# Nanobody variants against a RelE/ParE family toxin

The target was a type II toxin-antitoxin system RelE/ParE family toxin.

Target sequence: MIVQLSAEAEGDLERIGDYIAKDNPRRALTFVRELREKCMDLALTPEAFPLVSRYERHGIRRCVHGPYLIFYRVAADRVLIVQVLHGAMDYAPLLFA

Starting nanobody, numbered sequentially along the chain: EVQLVESGGGLVQPGGSLRLSCAASGFTFESIEQSWVRQAPGKGLEWVATISPDGSNIDYVDSVKGRFTISRDNAKKSLYLQMNSLRAEDTAVYYCAADVPPSPGSYSPILYRGQGTLVTVSS

Every structure and effect described here was computed from a model of the interface, and none was measured.

## The surface around target Phe49 and Pro50

The first variant, Thr50Met + Asp59Leu, changed the nanobody's CDR2. Thr50 had rested against target Pro50, while Asp59 had hydrogen-bonded to target Ser53, near the like charge of target Glu56. It ranked worse than the start and could not be placed reliably on the toxin. Crowding by methionine or the loss of a polar contact could have been responsible, but the edits were not separated.

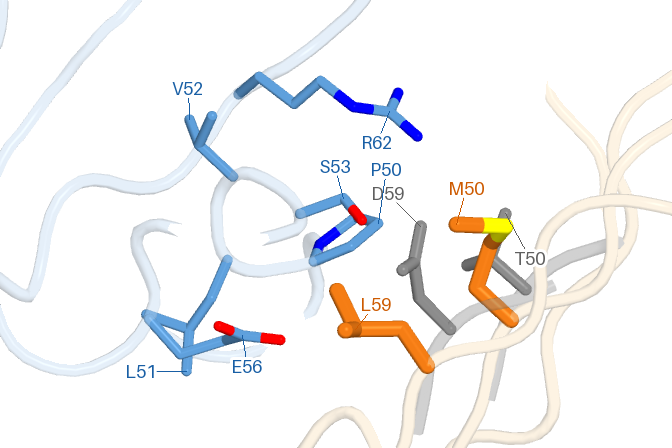
Thr50Met + Asp59Leu near target Pro50, Ser53 and Glu56, with old side chains gray, new ones orange and target residues blue. Throughout, dashed lines are the polar contacts of just the one model drawn; a bond that most other predictions lack is treated as absent in the text.

Asp99Ser + Leu111Met moved to CDR3, where Asp99 had formed a salt bridge with target Lys38 and Leu111 had leaned on target Phe49. Predicted binding was far weaker, and the orientation of the nanobody became uncertain. Serine cannot supply the charge for that bridge, though the more flexible methionine may also have contributed.

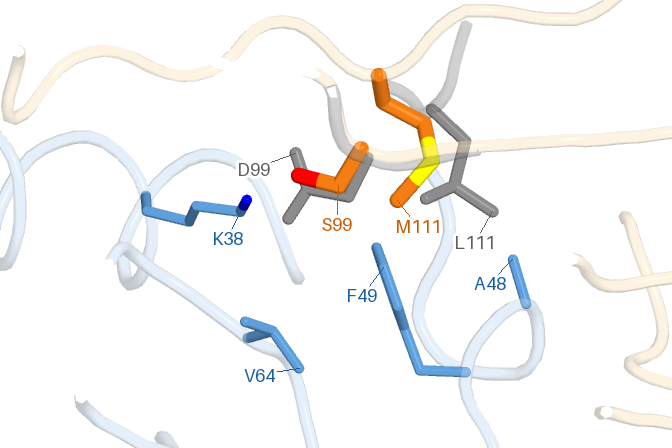
Asp99Ser + Leu111Met overlaid on the earlier pose, beside target Lys38 and Phe49.

Leu111Ile changed only the branching of the side chain that met target Phe49. It too was strongly disfavored by the calculation, leaving no dependable geometry to inspect. The two residues are similarly hydrophobic, so the starting design was probably sensitive to shape here.

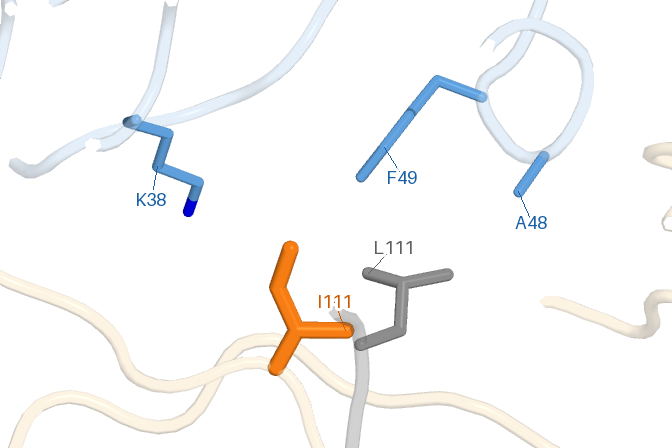
Leu111Ile overlaid on the earlier pose, beside target Ala48 and Phe49.

## CDR1 and target Arg62

Glu33Trp replaced the CDR1 glutamate that had paired with target Arg62. The variant ranked far worse, and the start remained the incumbent. No convincing complex emerged, but a bulky neutral ring would remove the salt bridge, which was the likeliest cost.

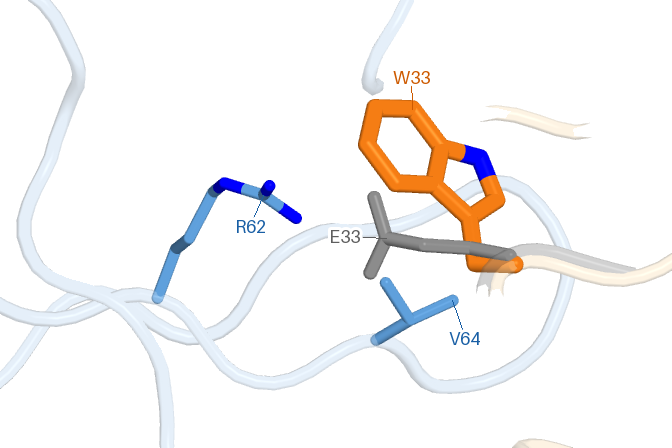
Glu33Trp overlaid on the earlier pose, near target Arg62 and Val64.

## The CDR3 loop and its neighbors

Pro109Thr altered a CDR3 residue that had made no consistent contact with the toxin. Predicted binding was far stronger, and this variant became the incumbent. Thr109 formed a backbone hydrogen bond with target Lys38 and also bonded to the backbone of target Gly66, while nanobody Asp99 gained packing against target Val64. Unlike proline, threonine has both a backbone NH and a hydroxyl, and it probably also freed the loop to settle against the target.

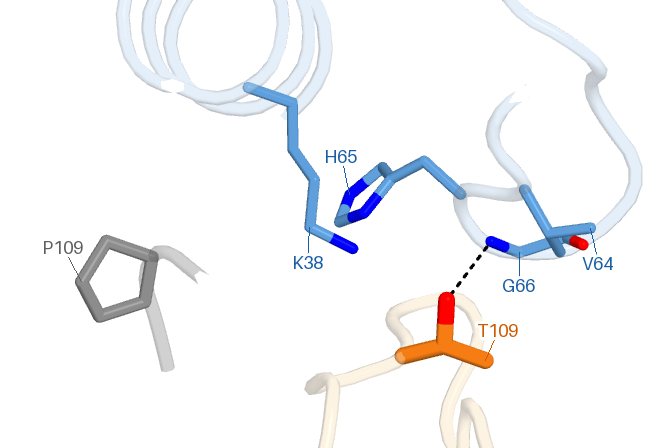
Pro109Thr near target Lys38, His65 and Gly66, with the old binder overlaid on the new pose.

With Thr109 carried forward, Thr50Ser removed a methyl group from a CDR2 residue that now only grazed target Pro50 and Arg62. It underperformed in silico. Serine brushed the same residues, so the contacts did not explain the loss.

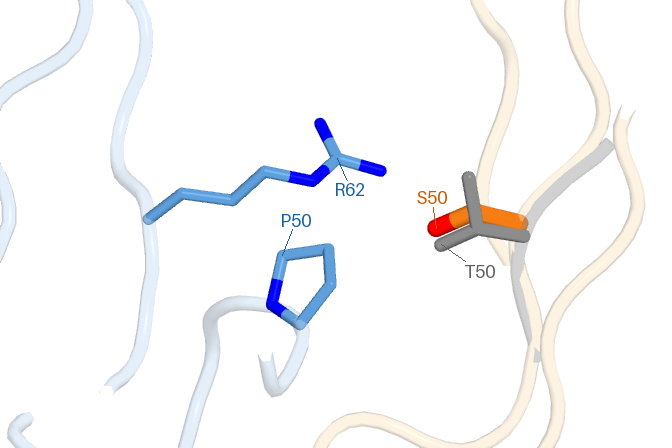
Thr50Ser beside target Pro50 and Arg62.

Tyr107Arg exchanged a CDR3 ring that had lain against target Ile20, Phe31 and Pro67. The edit was computed to be highly unfavorable. Arginine retained only the Phe31 contact. Reduced packing need not have been the main cost, since the edit also put a positive charge in the neighborhood of target Arg27, where it may have been repelled.

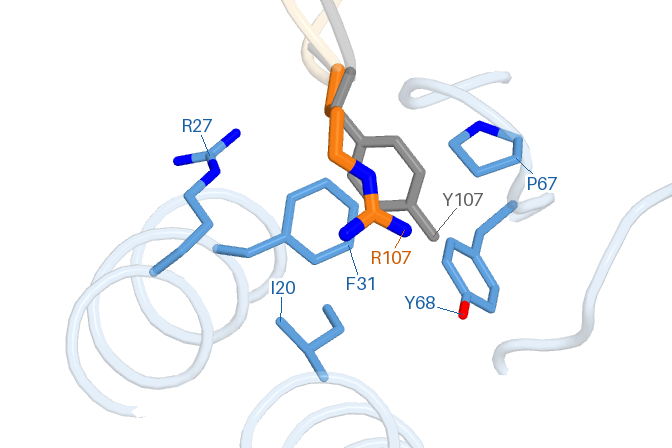
Tyr107Arg among target Ile20, Arg27, Phe31 and Pro67.

Asp99Gly stripped away the side chain that sat against target Val64. It ranked far below the incumbent, with no well-defined binding mode. Glycine would give up that contact and the negative charge, and might loosen the base of CDR3 as well.

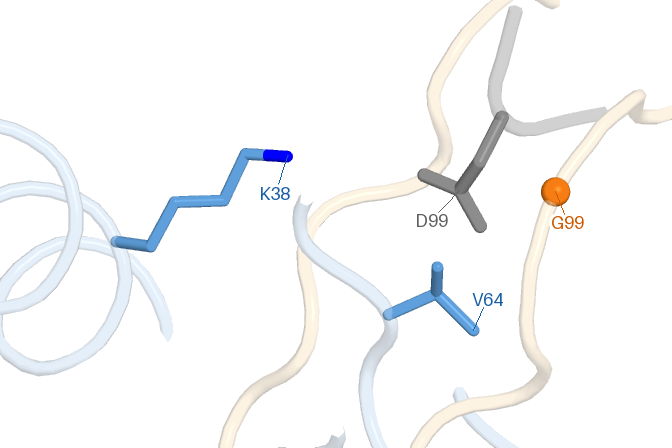
Asp99Gly overlaid on the earlier pose, near target Lys38 and Val64.

Next came Ser31Lys + Ser52Asp + Asp99Glu + Tyr107Pro. Neither serine had engaged the toxin steadily, whereas Asp99 had touched target Val64 and Tyr107 had covered target Ile20, Phe31 and Pro67. The combination ranked worse.

Lys31 and Asp52 found no lasting partners. Glu99 made a salt bridge to target Lys38, packed against target Phe49 and Val64, and hydrogen-bonded to the Val64 backbone. Pro107 kept target Phe31 and gained a main-chain hydrogen bond with target Gly66, while nanobody Thr109 switched its bond from the Gly66 backbone to that of Val64. These plausible-looking contacts did not account for the decline, and no single edit could be blamed.

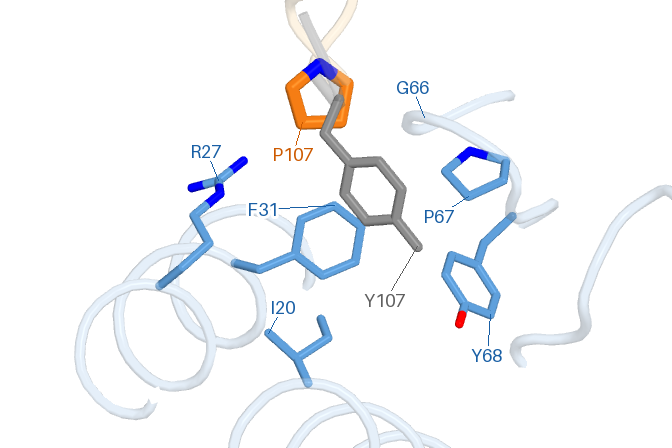
Tyr107Pro near target Phe31, Gly66 and Pro67.

## The CDR2 edge by target Ser53 and Glu56

Asp59Ser + Leu111Val shortened two side chains. Asp59 had bonded to target Ser53 while sitting close to target Glu56, and Leu111 had contacted target Phe49. The pair outperformed the incumbent in silico and was carried forward.

Ser59 only skimmed target Ser53 and Glu56, Val111 held on to Phe49, and nanobody Thr109 gained packing against target His65. Relief of charge repulsion or a better seating of CDR3 may have helped, but neither edit was tested alone. Valine branches as isoleucine does, so the earlier Leu111Ile result did not amount to a general rule against branching.

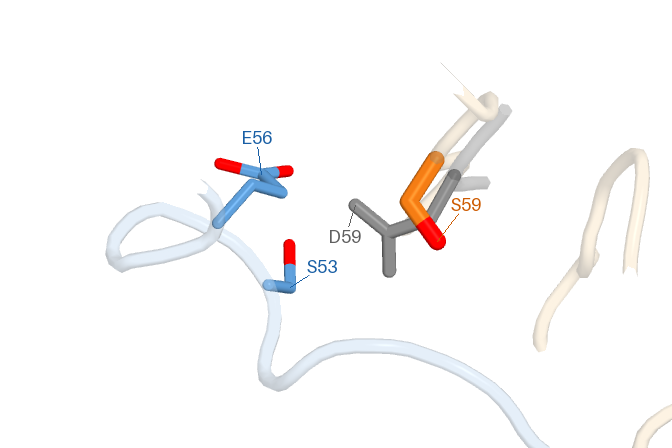
Asp59Ser beside target Ser53 and Glu56.

Asn57Phe + Ser59Asp + Asp99Arg + Ser108Arg spanned CDR2 and CDR3. Asn57 had hydrogen-bonded to target Ser53, which Ser59 touched lightly. Asp99 had rested on target Val64, and Ser108 had hydrogen-bonded to target Arg27 and Glu34. The calculation strongly disfavored this set and gave no trustworthy placement. Replacing small hydrogen-bonding residues with large ones may have hurt, as may bringing arginines toward target Arg27 and Lys38.

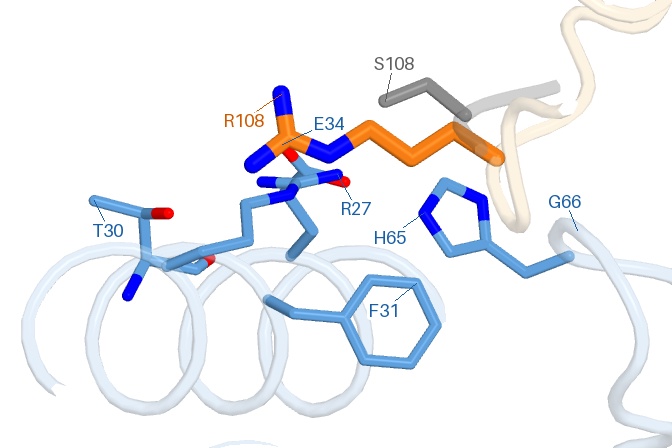
Ser108Arg overlaid on the earlier pose, near target Arg27, Phe31 and Glu34.

Ile58Thr + Ser59Asp changed an isoleucine without a regular target partner and the serine at the fringe of target Ser53 and Glu56. Predicted binding was essentially unchanged, so the incumbent stayed. Thr58 remained unengaged, and Asp59 again packed against Ser53 with its charge near Glu56. Unless Thr58 compensated for it, that repulsion was probably a minor cost.

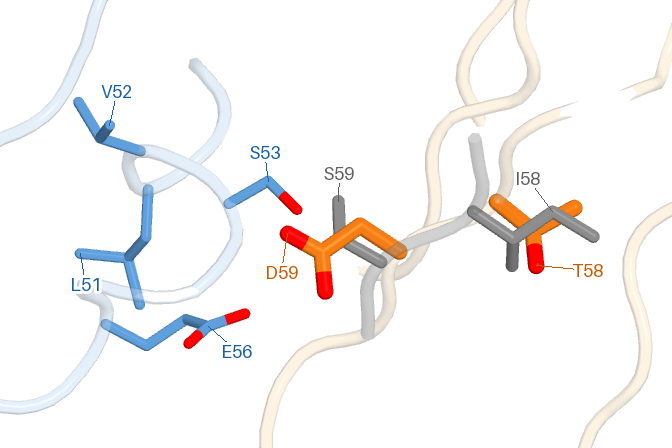
Ile58Thr + Ser59Asp near target Leu51, Ser53 and Glu56.

## CDR1 and CDR3, from target Pro50 to Phe31

Ser35Gly removed a small CDR1 side chain that had made only glancing contact with target Pro50. It ranked far worse, and the modelled complex became uncertain. So light a contact did not explain so large a loss, but the serine may have supported the nanobody's own structure beneath the interface.

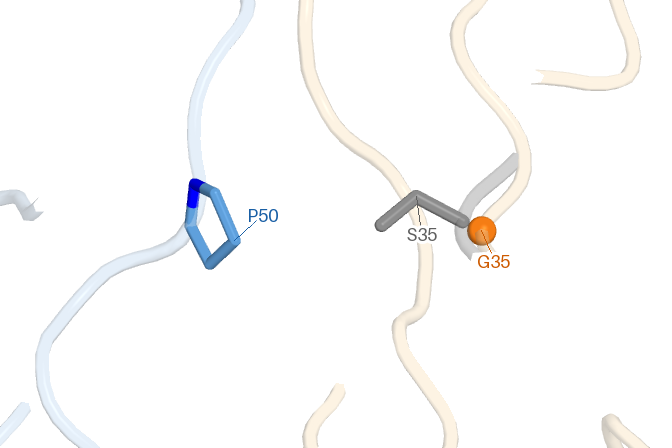
Ser35Gly overlaid on the earlier pose, beside target Pro50.

In Ile32Thr + Ser59Asp + Tyr107Pro + Ile110Lys, neither isoleucine had been in steady contact with the toxin. Ser59 had brushed target Ser53 and Glu56, and Tyr107 had lain on target Phe31 and Pro67. Predicted binding was much weaker, and the new contacts could not be assigned. Proline may have constrained CDR3, or the isoleucines may have supported the loops from within. Ser59Asp was a less likely cause, having been tolerated alongside Ile58Thr.

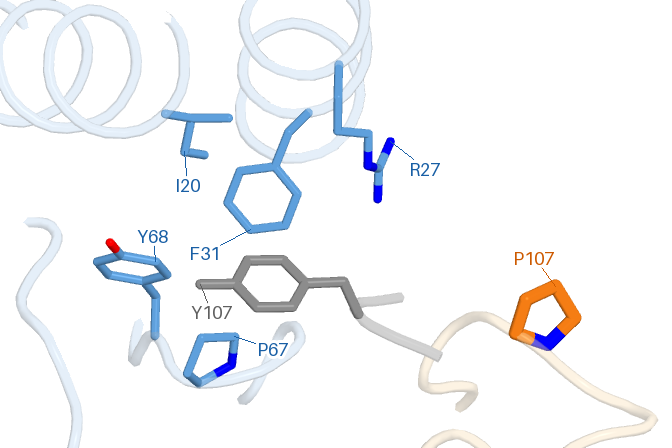
Tyr107Pro overlaid on the earlier pose, near target Phe31 and Pro67.

Asp99Tyr put an aromatic ring in place of the aspartate against target Val64. It underperformed by a wide margin in silico, without a reliable docking geometry. Since glycine had also fared poorly, the site seemed to call for aspartate's compact size, its charge, or both.

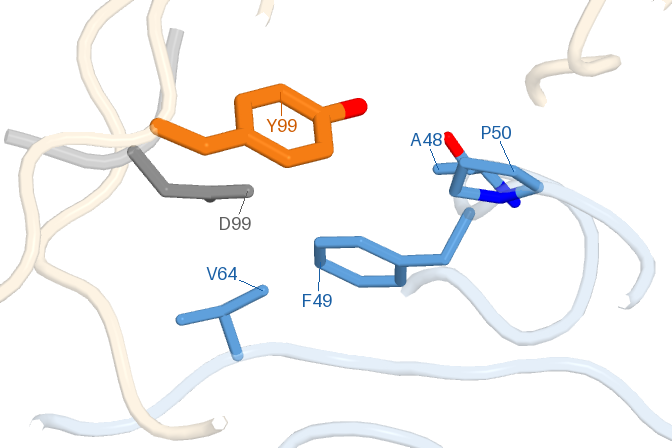
Asp99Tyr overlaid on the earlier pose, near target Phe49, Pro50 and Val64.

Glu30Ser + Ile58Thr + Tyr107Glu + Val111Trp again mixed interface and outlying positions. Glu30 and Ile58 had lacked stable target contacts, Tyr107 had met target Phe31 and Pro67, and Val111 had met target Phe49. This variant was favored by the calculation and became the incumbent.

Ser30 and Thr58 stayed unengaged, and Glu107 only grazed target Phe31, Gly66 and Pro67. Trp111 spread across target Ala48 and Phe49, while the packing of nanobody Thr109 moved from target His65 to Gly66. The broad indole may have covered its hydrophobic patch more fully, and glutamate may have suited the vicinity of target Arg27, but the gain could be assigned only to the whole set.

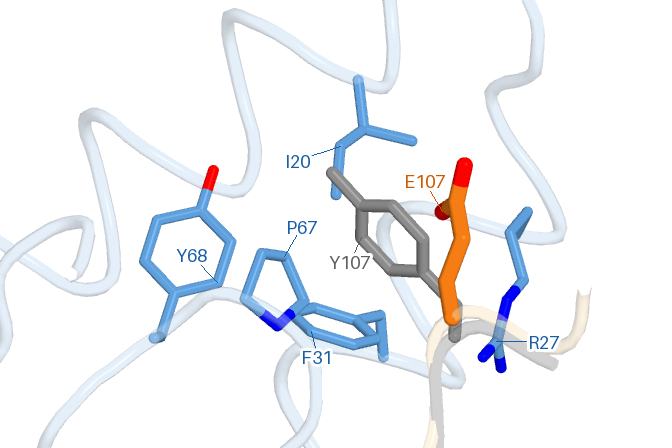
Tyr107Glu near target Arg27, Phe31 and Pro67.

Ile32Val + Glu107Leu trimmed a CDR1 residue with no persistent target contact and replaced the glutamate that skimmed target Phe31, Gly66 and Pro67. It ranked about level with the incumbent and was not kept. Val32 found no partner, while Leu107 restored packing against Phe31 and Pro67. That packing apparently added little, or else offset the loss of a useful charge.

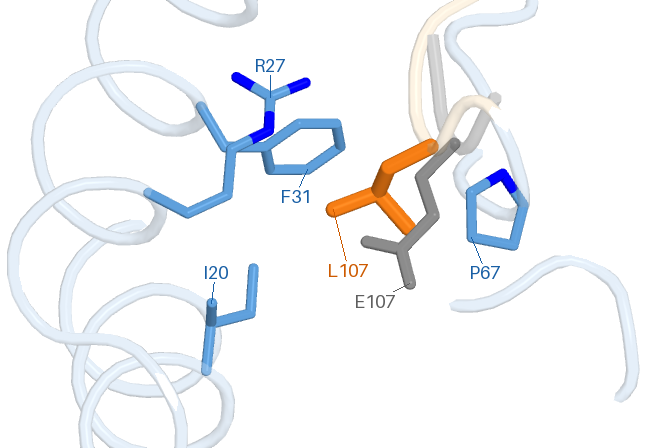
Glu107Leu among target Ile20, Arg27, Phe31 and Pro67.

Asp99Phe + Ser108Tyr placed rings where Asp99 had touched target Val64 and Ser108 had hydrogen-bonded to target Arg27 and Glu34. The pair was computed to be very unfavorable. Phe99 packed against target Phe49, Cys63 and Val64, and Tyr108 against target Glu34, Lys38 and His65. However, the nanobody shifted, and its Thr109 lost both a backbone hydrogen bond to target His65 and its packing against target Gly66. The rings probably made their contacts at the expense of the close fit of CDR3.

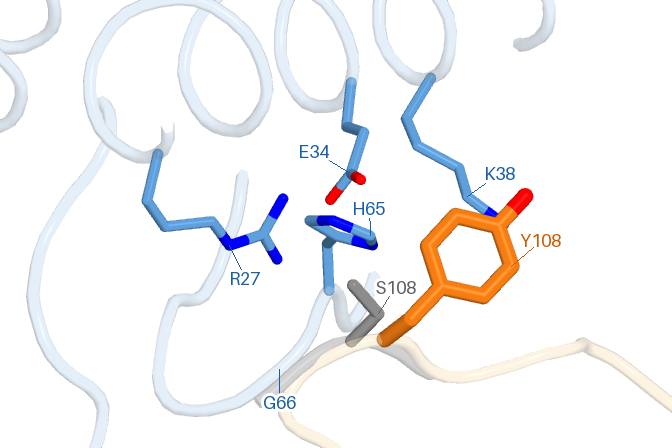
Ser108Tyr near target Arg27, Glu34, Lys38 and His65.

## The whole interface

The best design was the one produced by Glu30Ser + Ile58Thr + Tyr107Glu + Val111Trp, which also retained Pro109Thr and Asp59Ser. It ranked far better than the start, and its interface was predicted with confidence.

Final nanobody: EVQLVESGGGLVQPGGSLRLSCAASGFTFSSIEQSWVRQAPGKGLEWVATISPDGSNTSYVDSVKGRFTISRDNAKKSLYLQMNSLRAEDTAVYYCAADVPPSPGSESTIWYRGQGTLVTVSS

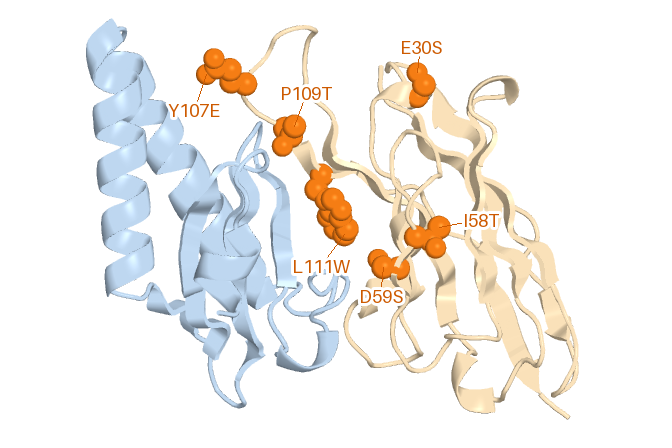
The final complex, with the target pale blue, the binder pale orange and side chains that differ from the start shown as orange spheres.

The predictions favored a binder with compact polar residues at the key CDR3 contacts. Thr109, the only edit to improve the ranking on its own, hydrogen-bonded to target Lys38, His65 and Gly66. Beside it, Ser108 bonded to target Arg27 and Glu34, and Asp99 fitted against target Val64. In CDR1, the calculation preferred to keep acidic Glu33 opposite target Arg62.

The favored designs also gave hydrophobic cover to the target loop around Phe49. In the best, framework Leu45 met target Thr45 and Ala48, while framework Trp47 lay along target Ala48 to Leu51 and made a main-chain hydrogen bond with target Glu47, although neither framework residue was varied. Nanobody Trp111 completed the cover over Ala48 and Phe49. There was more latitude at nanobody position 59, where serine and aspartate appeared in similarly ranked designs, and at 107, where the same held for glutamate and leucine.

The predictions argued against arginine at nanobody position 107, glycine at 35, serine at 50 and, at least in the starting design, isoleucine at 111. Every variant that replaced Asp99 ranked lower, including those that also put a bulky residue at 108. Overall, they favored preserving the close, hydrogen-bonded fit of CDR3 over adding contacts that disturbed it.